Target, a putative tRNA (cytidine(34)-2'-O)-methyltransferase from a Planctomycetota bacterium: MHLVLVHPEIPNNTGCIGRLAVGLGLPLHLVQPIGFSLEDKYLKRAGLDYWSKVDLRLHENWSACLKSLGATTERLHFFTARGGTSLFDVGFSKDAILVFGGESQGLPAEILDAFPSQRVRIPIKNEIRSLNIADAVCLAAYTALVSAEMPLP

Starting design, a 71-residue minibinder: RSEEVERFLEELKRIMDEAVEDFDPDDPDIEQALFDRLKDVYKEQAPDDDEEYRQAFLEAFRYGMDRLDER

Predicted structure:
Amino acid sequence: MHLVLVHPEIPNNTGCIGRLAVGLGLPLHLVQPIGFSLEDKYLKRAGLDYWSKVDLRLHENWSACLKSLGATTERLHFFTARGGTSLFDVGFSKDAILVFGGESQGLPAEILDAFPSQRVRIPIKNEIRSLNIADAVCLAAYTALVSAEMPLP
Amino acid sequence: RSEEVERFLEELKRIMDEAVEDFDPDDPDIEQALFDRLKDVYKEQAPDDDEEYRQAFLEAFRYGMDRLDER
Repeated sequence: MHLVLVHPEIPNNTGCIGRLAVGLGLPLHLVQPIGFSLEDKYLKRAGLDYWSKVDLRLHENWSACLKSLGATTERLHFFTARGGTSLFDVGFSKDAILVFGGESQGLPAEILDAFPSQRVRIPIKNEIRSLNIADAVCLAAYTALVSAEMPLP
Repeated sequence: RSEEVERFLEELKRIMDEAVEDFDPDDPDIEQALFDRLKDVYKEQAPDDDEEYRQAFLEAFRYGMDRLDER
């Protein structure tokens, strides 16, 4: 199972997700452009003692990420508020690739439009527009691990 | 960088100065709150797909985080 952040912009959120990825034993993929340096003090602070332990994989662009993973359509899951299957109705496999967008604009429309059947929605009340990305990744990763019947740490 | 982009950056920095004083320093989501404050202005005022405006937005956000960290 893989976690992918496409164009992350807030170093604090990425640092928290890195800590989660270490705790779950999952690779973390970042797709450039990224809104901060990987040496960013706020990134490292949010990652605590664990950022250096992240199985970090950088990709120049989305196409490079797909090629590196040998990704098939069925493995890809794109988290978006713009429609899609409810998170709790998705059947995740052990080799699932969980894909999240940046904080300002979410996933690029060209990525979502290329895989319209693979969009996943996290159900929330209309009281808020969206979850913080670190919270969304945490919820999605645990749901997917349980659905895939993977051993929890 | 153009004079227009410089004015945009200075406006965003002024917004960050105000937000740092107004926001609860103990808010666990303060970085996201600062980001969202700028995002609304950025989406309203910046031209689509303008790299100079995007860099100014990210620079202003960094400025706000640094102001918060120095308190």

The site combined short stretches of helix with neighbouring loops. Target Ile10, Pro11 and Tyr42 offered nonpolar surface, set among polar residues such as Asn12, Asn13, Ser104 and Asn132 and charged ones such as Glu9, Asp40, Lys41, Arg45 and Glu103. The binder met this surface with its second and third helices. All structures and binding outcomes here were computed, and none was measured. Each trial was compared with its parent, the best design up to that point.

When Glu31Gln was modeled in trial 1, the complex with the target was stabilized. On binder helix 2, Glu31 had rested against target Asn12 and hydrogen bonded to it. Glutamine kept the packing and bonded to the Asn12 backbone, while binder Arg54 and Leu58 gained contacts with target Pro33 and Gly35. An amide is about the size of a carboxylate but can donate hydrogen bonds as well as accept them, which may have suited this spot. The mutation was carried forward.

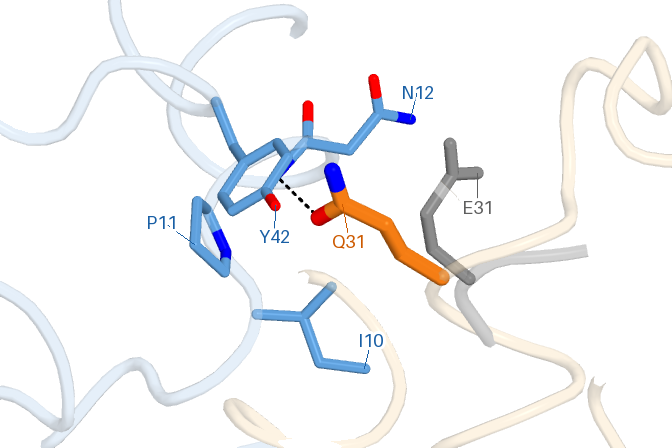
Glu31Gln near target Ile10, Pro11, Asn12 and Tyr42, with the old side chain gray, the new one orange and target residues blue. Each close-up shows one of several predicted models, with close polar atoms joined by dashes; the text follows the consensus of the predictions, so the two can differ.

With Met65Arg, in trial 2, predicted binding got far worse. Met65, on helix 3, had lain against target Pro11 and Tyr42, with a backbone hydrogen bond to the tyrosine. The variant could not be placed reliably on the target, so its contacts were unknown. A charged group was probably a poor substitute for a nonpolar side chain against those rings.

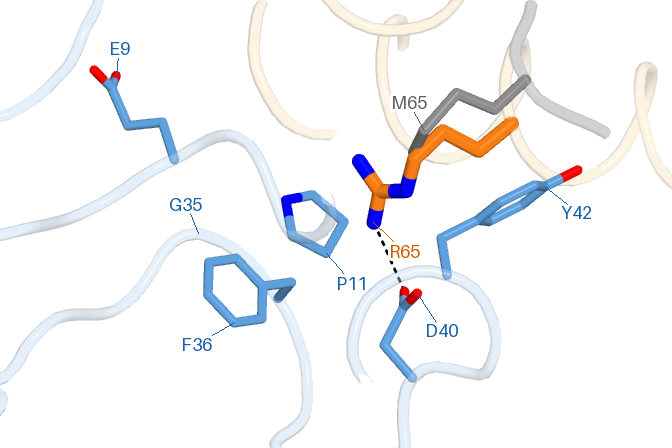
Met65Arg near target Pro11, Phe36, Asp40 and Tyr42.

Once Phe61Lys, Met65Ile and Asp66Glu were introduced in trial 3, the design became a much weaker predicted binder. In the parent's helix 3, Phe61 had covered target Ile10, Met65 had covered Pro11 and Tyr42, and Asp66 had hydrogen bonded to that same tyrosine. No dependable arrangement emerged for the variant. A charge beside Ile10 was one plausible cause, but the three mutations could not be separated.

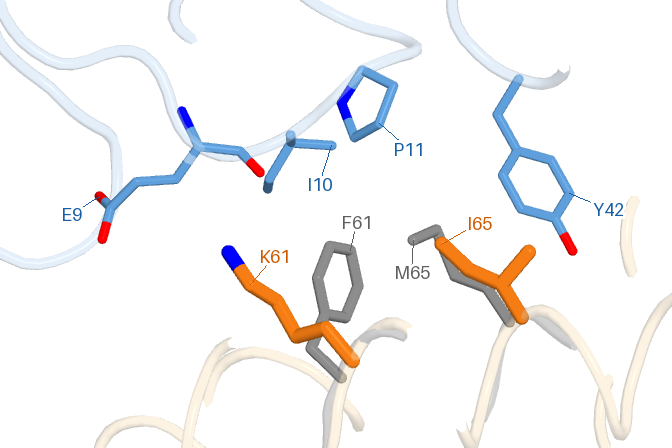
Met65Ile and Phe61Lys laid onto the parent's pose, near target Glu9, Ile10, Pro11 and Tyr42.

Should Phe23Leu and Arg62His be made, trial 4 predicted, recognition of the target would continue about unaltered. Binder position 23, in a loop, had no lasting target contact with either residue. On helix 3, Arg62 had formed a salt bridge with target Asp40, whereas histidine hydrogen bonded to it and leaned on target Phe36. Binder Gln31 also reached target Ile10, and binder Asp66 paired with target Lys41. These gains may have offset the lost bridge. The parent was retained.

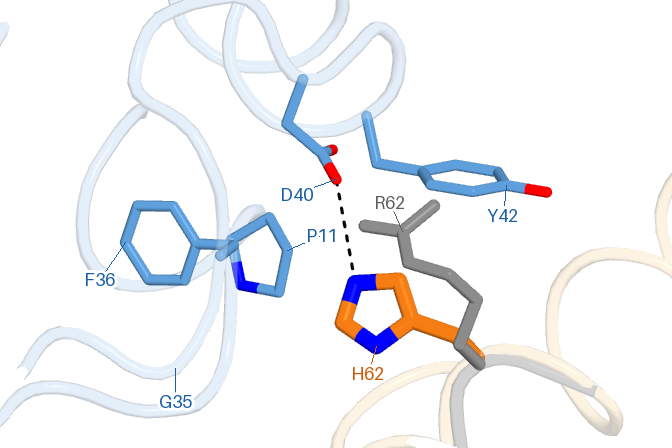
Arg62His near target Gly35, Phe36, Asp40 and Tyr42.

For Arg54Tyr with Leu68Ile, in trial 5, the direction of predicted binding was upward. Both sat on helix 3. Arg54 had touched target Pro33, while tyrosine hydrogen bonded to target Glu9, and binder Leu58 lost a contact with that glutamate. Position 68 did not steadily engage the target before or after. A phenolic hydroxyl is a good partner for a carboxylate, making tyrosine the likelier contributor, although this trial did not isolate it. Both mutations were kept.

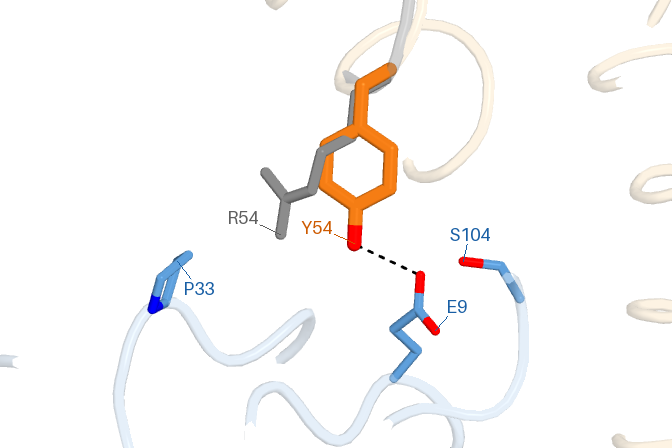
Arg54Tyr near target Glu9, Pro33 and Ser104.

The Phe8Leu variant of trial 6 was expected to leave the binder about as able to bind as before. Neither side chain at this helix 1 position made steady contact with the target. Binder Arg62 lost its packing against target Tyr42, apparently at little cost. The mutation was not adopted.

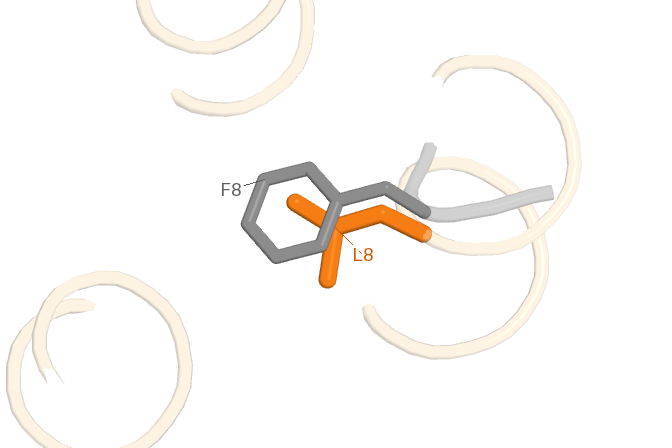
Phe8Leu, with no target residue close enough to be drawn.

When Gln31Met, Phe57Tyr and Phe61Met were modeled in trial 7, the complex was greatly destabilized. Met31 only grazed target Asn12, giving up glutamine's hydrogen bond and packing, and Met61 failed to hold the contact with target Ile10. On helix 3, Tyr57 did pack against and bond to target Ser104, which Phe57 had merely brushed. However, the hydrogen bonds from binder Gln32 to target Asn13 and from binder Lys39 to target Glu103 disappeared. Losses spread across the interface seemed to outweigh a local gain.

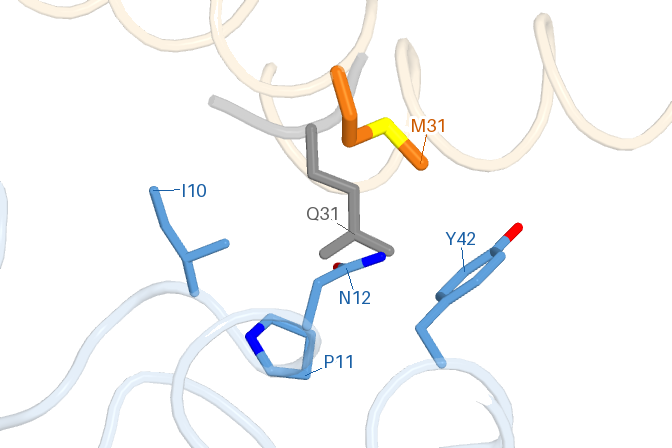
Gln31Met near target Ile10, Pro11, Asn12 and Tyr42.

When it came to Phe35Ile, in trial 8, computed binding got far worse. Phe35 had projected from helix 2 to pack among target Glu9, Ile10, Glu103 and Ser104, and the variant found no convincing position on the target. Since isoleucine is also nonpolar, this single mutation suggested that hydrophobicity was not enough. The reach and flat face of the ring were probably needed to span these separate stretches of the target chain.

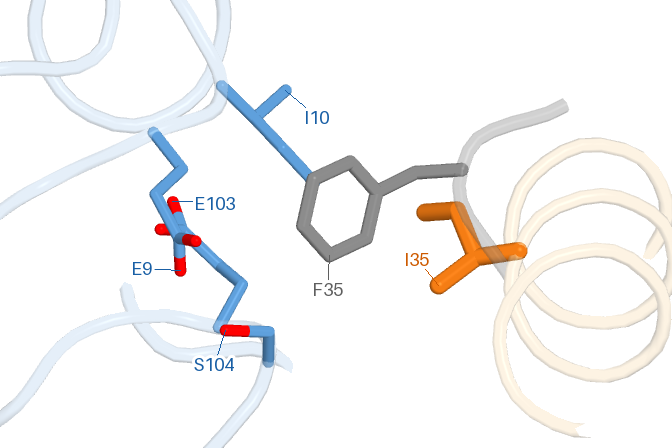
Phe35Ile laid onto the parent's pose, near target Glu9, Ile10, Glu103 and Ser104.

Once Phe35Glu, Phe61Leu and Asp66Asn were in place for trial 9, the design was predicted to bind far more weakly. Its placement was too uncertain to assign contacts. Both rings that had covered target Ile10 were gone, and a hydrogen bonding partner of target Tyr42 had lost its charge. An acid at binder position 35 might also have been repelled by target Glu9 and Glu103, though no individual mutation could be blamed.

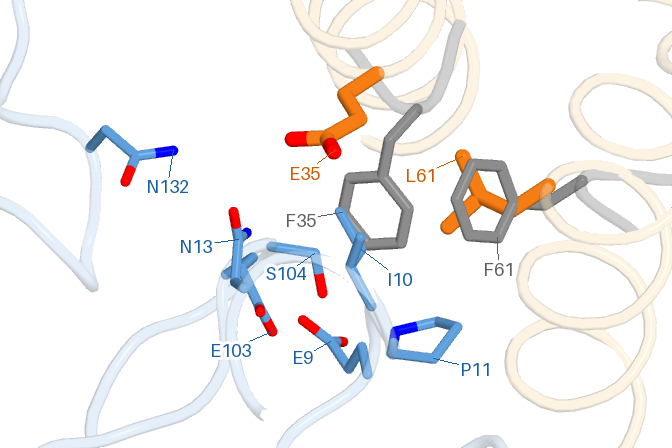
Phe35Glu and Phe61Leu near target Glu9, Ile10, Glu103 and Ser104.

Were Lys43Arg, Phe61His and Arg62Gln to be made, trial 10 predicted, recognition would deteriorate. Arg43, on helix 2, preserved lysine's hydrogen bond to the target Ser104 backbone, and His61 still lay against target Ile10. Gln62, however, scarcely reached target Asp40 and Tyr42, where arginine had supplied a salt bridge and packing. That loss, or the more polar ring beside Ile10, could have accounted for the decline.

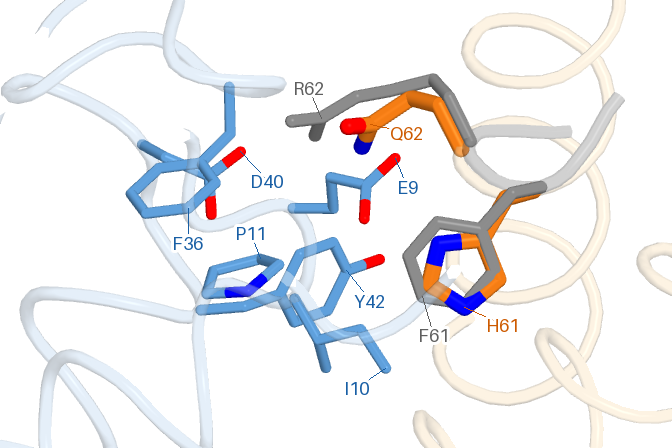
Arg62Gln and Phe61His near target Ile10, Phe36, Asp40 and Tyr42.

For Gln32Phe with Asp69Tyr, in trial 11, predicted binding moved sharply downward. Gln32, on helix 2, had hydrogen bonded to target Asn13 and Asn132, while phenylalanine simply rested on Asn132. Asp69, on helix 3, had formed salt bridges with target Lys41 and Arg45, while tyrosine offered only packing against target Tyr42 and Arg45. Binder Met65 also lost its backbone hydrogen bond. Aromatic bulk appeared to be a poor exchange for matched polar interactions.

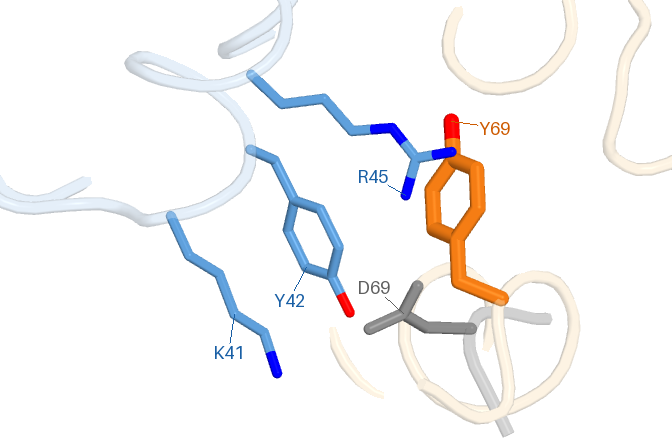
Asp69Tyr near target Lys41, Tyr42 and Arg45.

The Tyr54Glu variant of trial 12 was predicted to be far less able to bind. The hydrogen bond to target Glu9 vanished, glutamate found no stable contact in its place, and binder Lys43 lost its bond to the target Ser104 backbone. Replacing a donor with a negative charge near Glu9 probably turned an attraction into a repulsion.

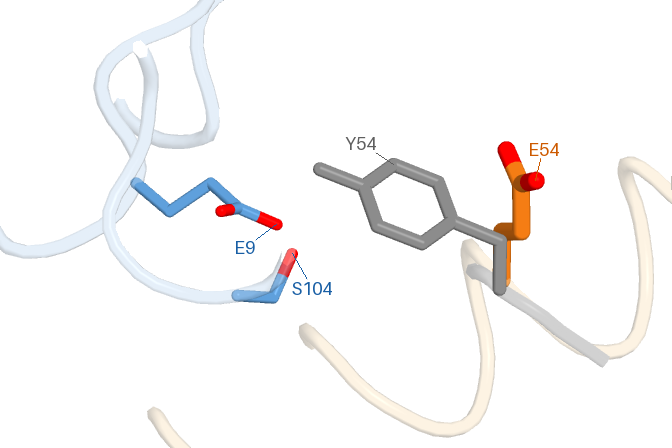
Tyr54Glu near target Glu9 and Ser104.

When Leu38Ile, Lys43Leu and Arg67Lys were modeled in trial 13, the complex was stabilized. Binder position 43 traded its hydrogen bond to the target Ser104 backbone for packing against target Gln105. Positions 38, on helix 2, and 67, on helix 3, had no persistent target contact in either form. Leucine costs less to remove from water than lysine, which may have helped, but indirect effects of the other two mutations remained possible. All three passed into the new parent.

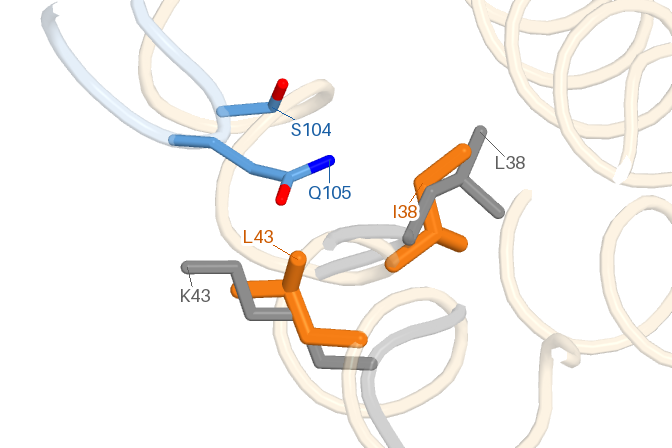
Lys43Leu and Leu38Ile, with target Ser104 and Gln105.

As for Leu58Ile with Arg62Ala, in trial 14, predicted binding got worse. Isoleucine maintained the helix 3 contact with target Gly35, but alanine gave up the salt bridge to target Asp40 and offered nothing in return. A need to engage Asp40 would fit the histidine, glutamine and alanine variants alike, although each had come with other mutations.

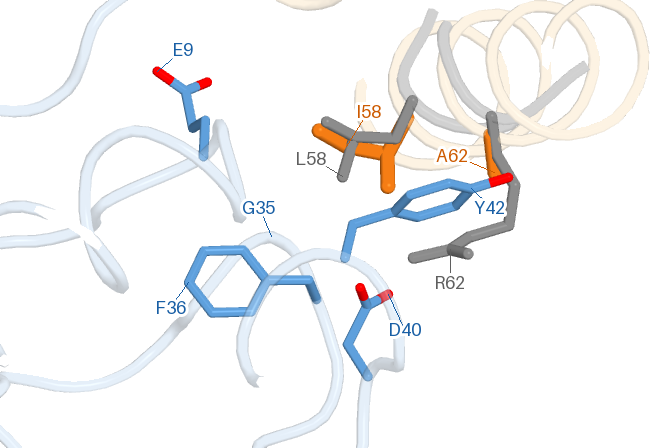
Leu58Ile and Arg62Ala near target Gly35, Phe36, Asp40 and Tyr42.

Once Phe35Ile, Tyr42Thr and Met65Trp were introduced in trial 15, the design became a far weaker binder in the prediction. No trustworthy geometry was obtained for the complex. The binder's own Tyr42, on helix 2, had only skimmed target Gln105, whereas Phe35 and Met65 had packed around target Ile10 and Pro11. Phe35Ile had already been very damaging alone, so the trial revealed little about the threonine or the bulky tryptophan.

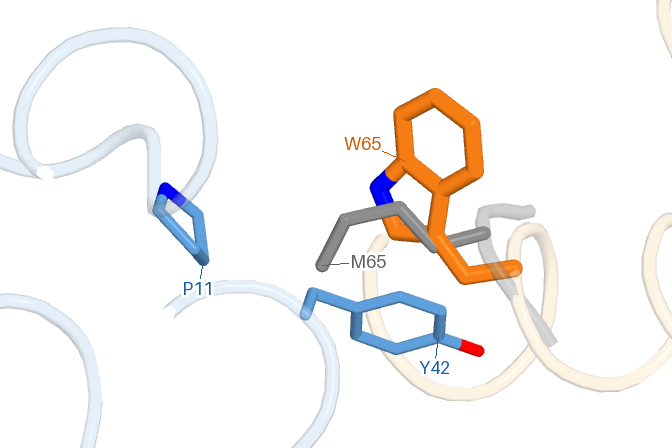
Met65Trp laid onto the parent's pose, near target Pro11 and Tyr42.

Should Tyr54Asp be made, according to the prediction in trial 16, recognition would deteriorate. Tyrosine had both packed against target Glu9 and hydrogen bonded to it, and aspartate did neither. Binder Tyr42 gained a contact with target Ser104. Again an acid seemed ill suited to facing Glu9. The penalty was milder than with glutamate, perhaps because of the shorter chain or the new contact, but the parents also differed.

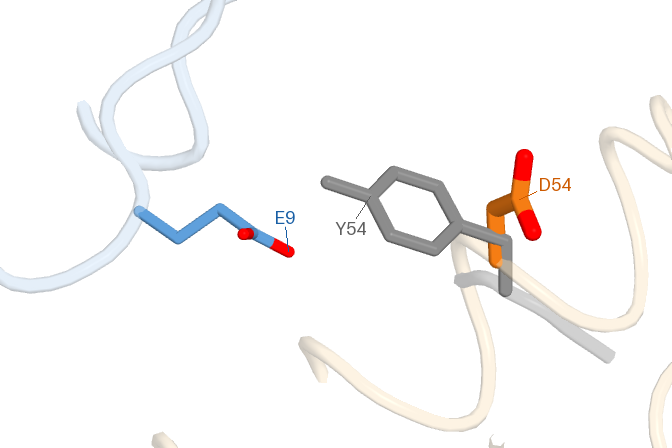
Tyr54Asp near target Glu9.

For Gln31Met with Leu58Tyr, in trial 17, the direction of computed binding was steeply downward. Met31 lay against target Asn12 and Tyr42 but lacked the hydrogen bond to the Asn12 backbone. Tyr58 packed against target Glu9 and Gly35 and bonded to their backbones, while binder Tyr54 lost its packing on Glu9. The added contacts did not explain so large a fall. The missing amide or competition between the tyrosines might have done so.

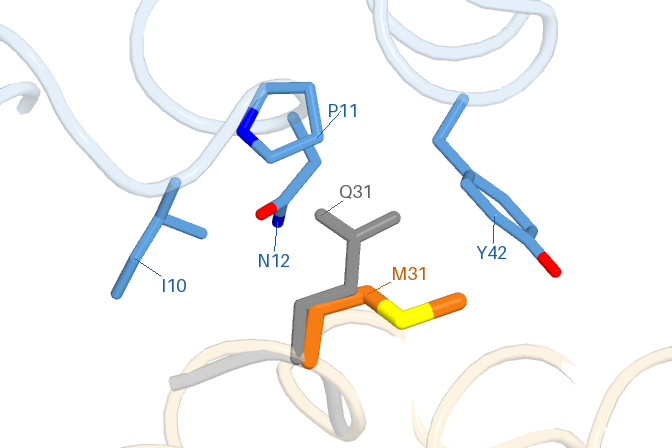
Gln31Met near target Ile10, Pro11, Asn12 and Tyr42.

The variant with Phe35Val and Asp66Glu, in trial 18, was expected to be much less able to bind. It did not settle into a credible complex. Valine is smaller than isoleucine and presumably also failed to fill the space between target Ile10 and Glu103. Lengthening binder residue 66 might additionally have disturbed its bonds to target Tyr42, but that mutation was never tested alone.

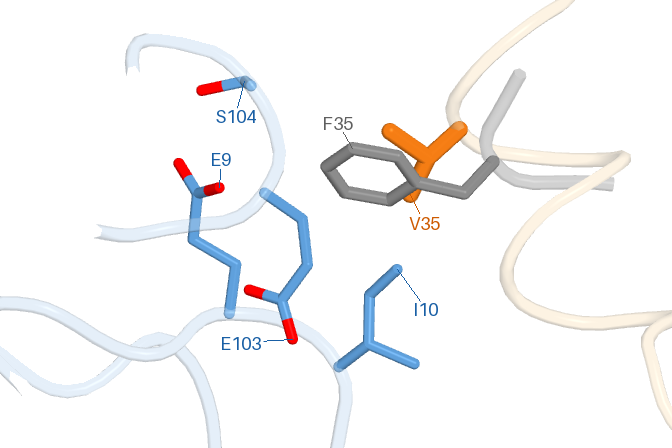
Phe35Val laid onto the parent's pose, near target Glu9, Ile10, Glu103 and Ser104.

With Lys39Ser, in trial 19, predicted binding got worse. Lys39 had extended from helix 2 to hydrogen bond with the target Glu103 backbone and lie along Ser104. Serine made no lasting contact. Although it too can donate a hydrogen bond, it was probably too short to reach this loop.

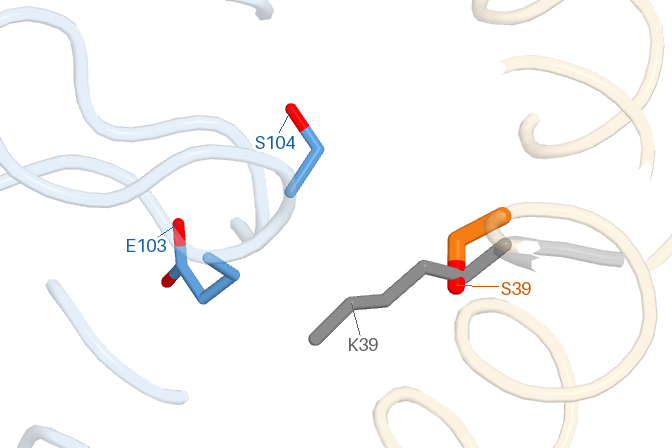
Lys39Ser near target Glu103 and Ser104.

The best design overall was the one from trial 13, carrying Glu31Gln, Leu38Ile, Lys43Leu, Arg54Tyr, Arg67Lys and Leu68Ile. It was predicted to bind far better than the starting design, with a confidently modeled interface that also included a salt bridge from the binder's Asp40 to target Arg129.

Final design: RSEEVERFLEELKRIMDEAVEDFDPDDPDIQQALFDRIKDVYLEQAPDDDEEYYQAFLEAFRYGMDKIDER

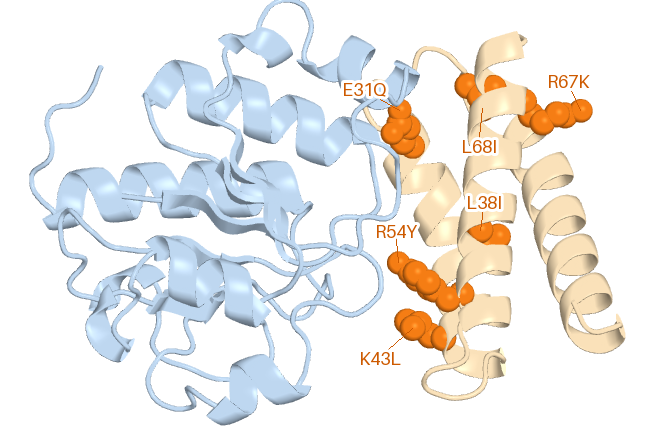
The whole final complex, with the target pale blue, the binder pale orange and the side chains that differ from the start as orange spheres.

Taken together, the predictions favored a nonpolar centre over target Ile10, Pro11 and Tyr42, supplied by binder Phe35, Phe61 and Met65. Single mutations supported an aromatic ring at 35 and a nonpolar chain at 65, while the case for Phe61 rested on combined mutations.

Around that centre, they favored polar side chains of the right length and charge: an amide at binder position 31 for the target Asn12 backbone, a long donor at 39 for the Glu103 backbone, and tyrosine at 54 for Glu9. With less certainty, they favored glutamine at 32 for target Asn13 and Asn132, leucine at 43 against Gln105, arginine or histidine at 62 for target Asp40, aspartate at 66 for target Tyr42, and an acid at 69 for Lys41 and Arg45. They argued against smaller branched residues at binder position 35, arginine at 65, acids at 54 and a short side chain at 39, and against combinations that gave up the polar contacts at 31, 32, 62 or 69, even when new packing appeared in exchange.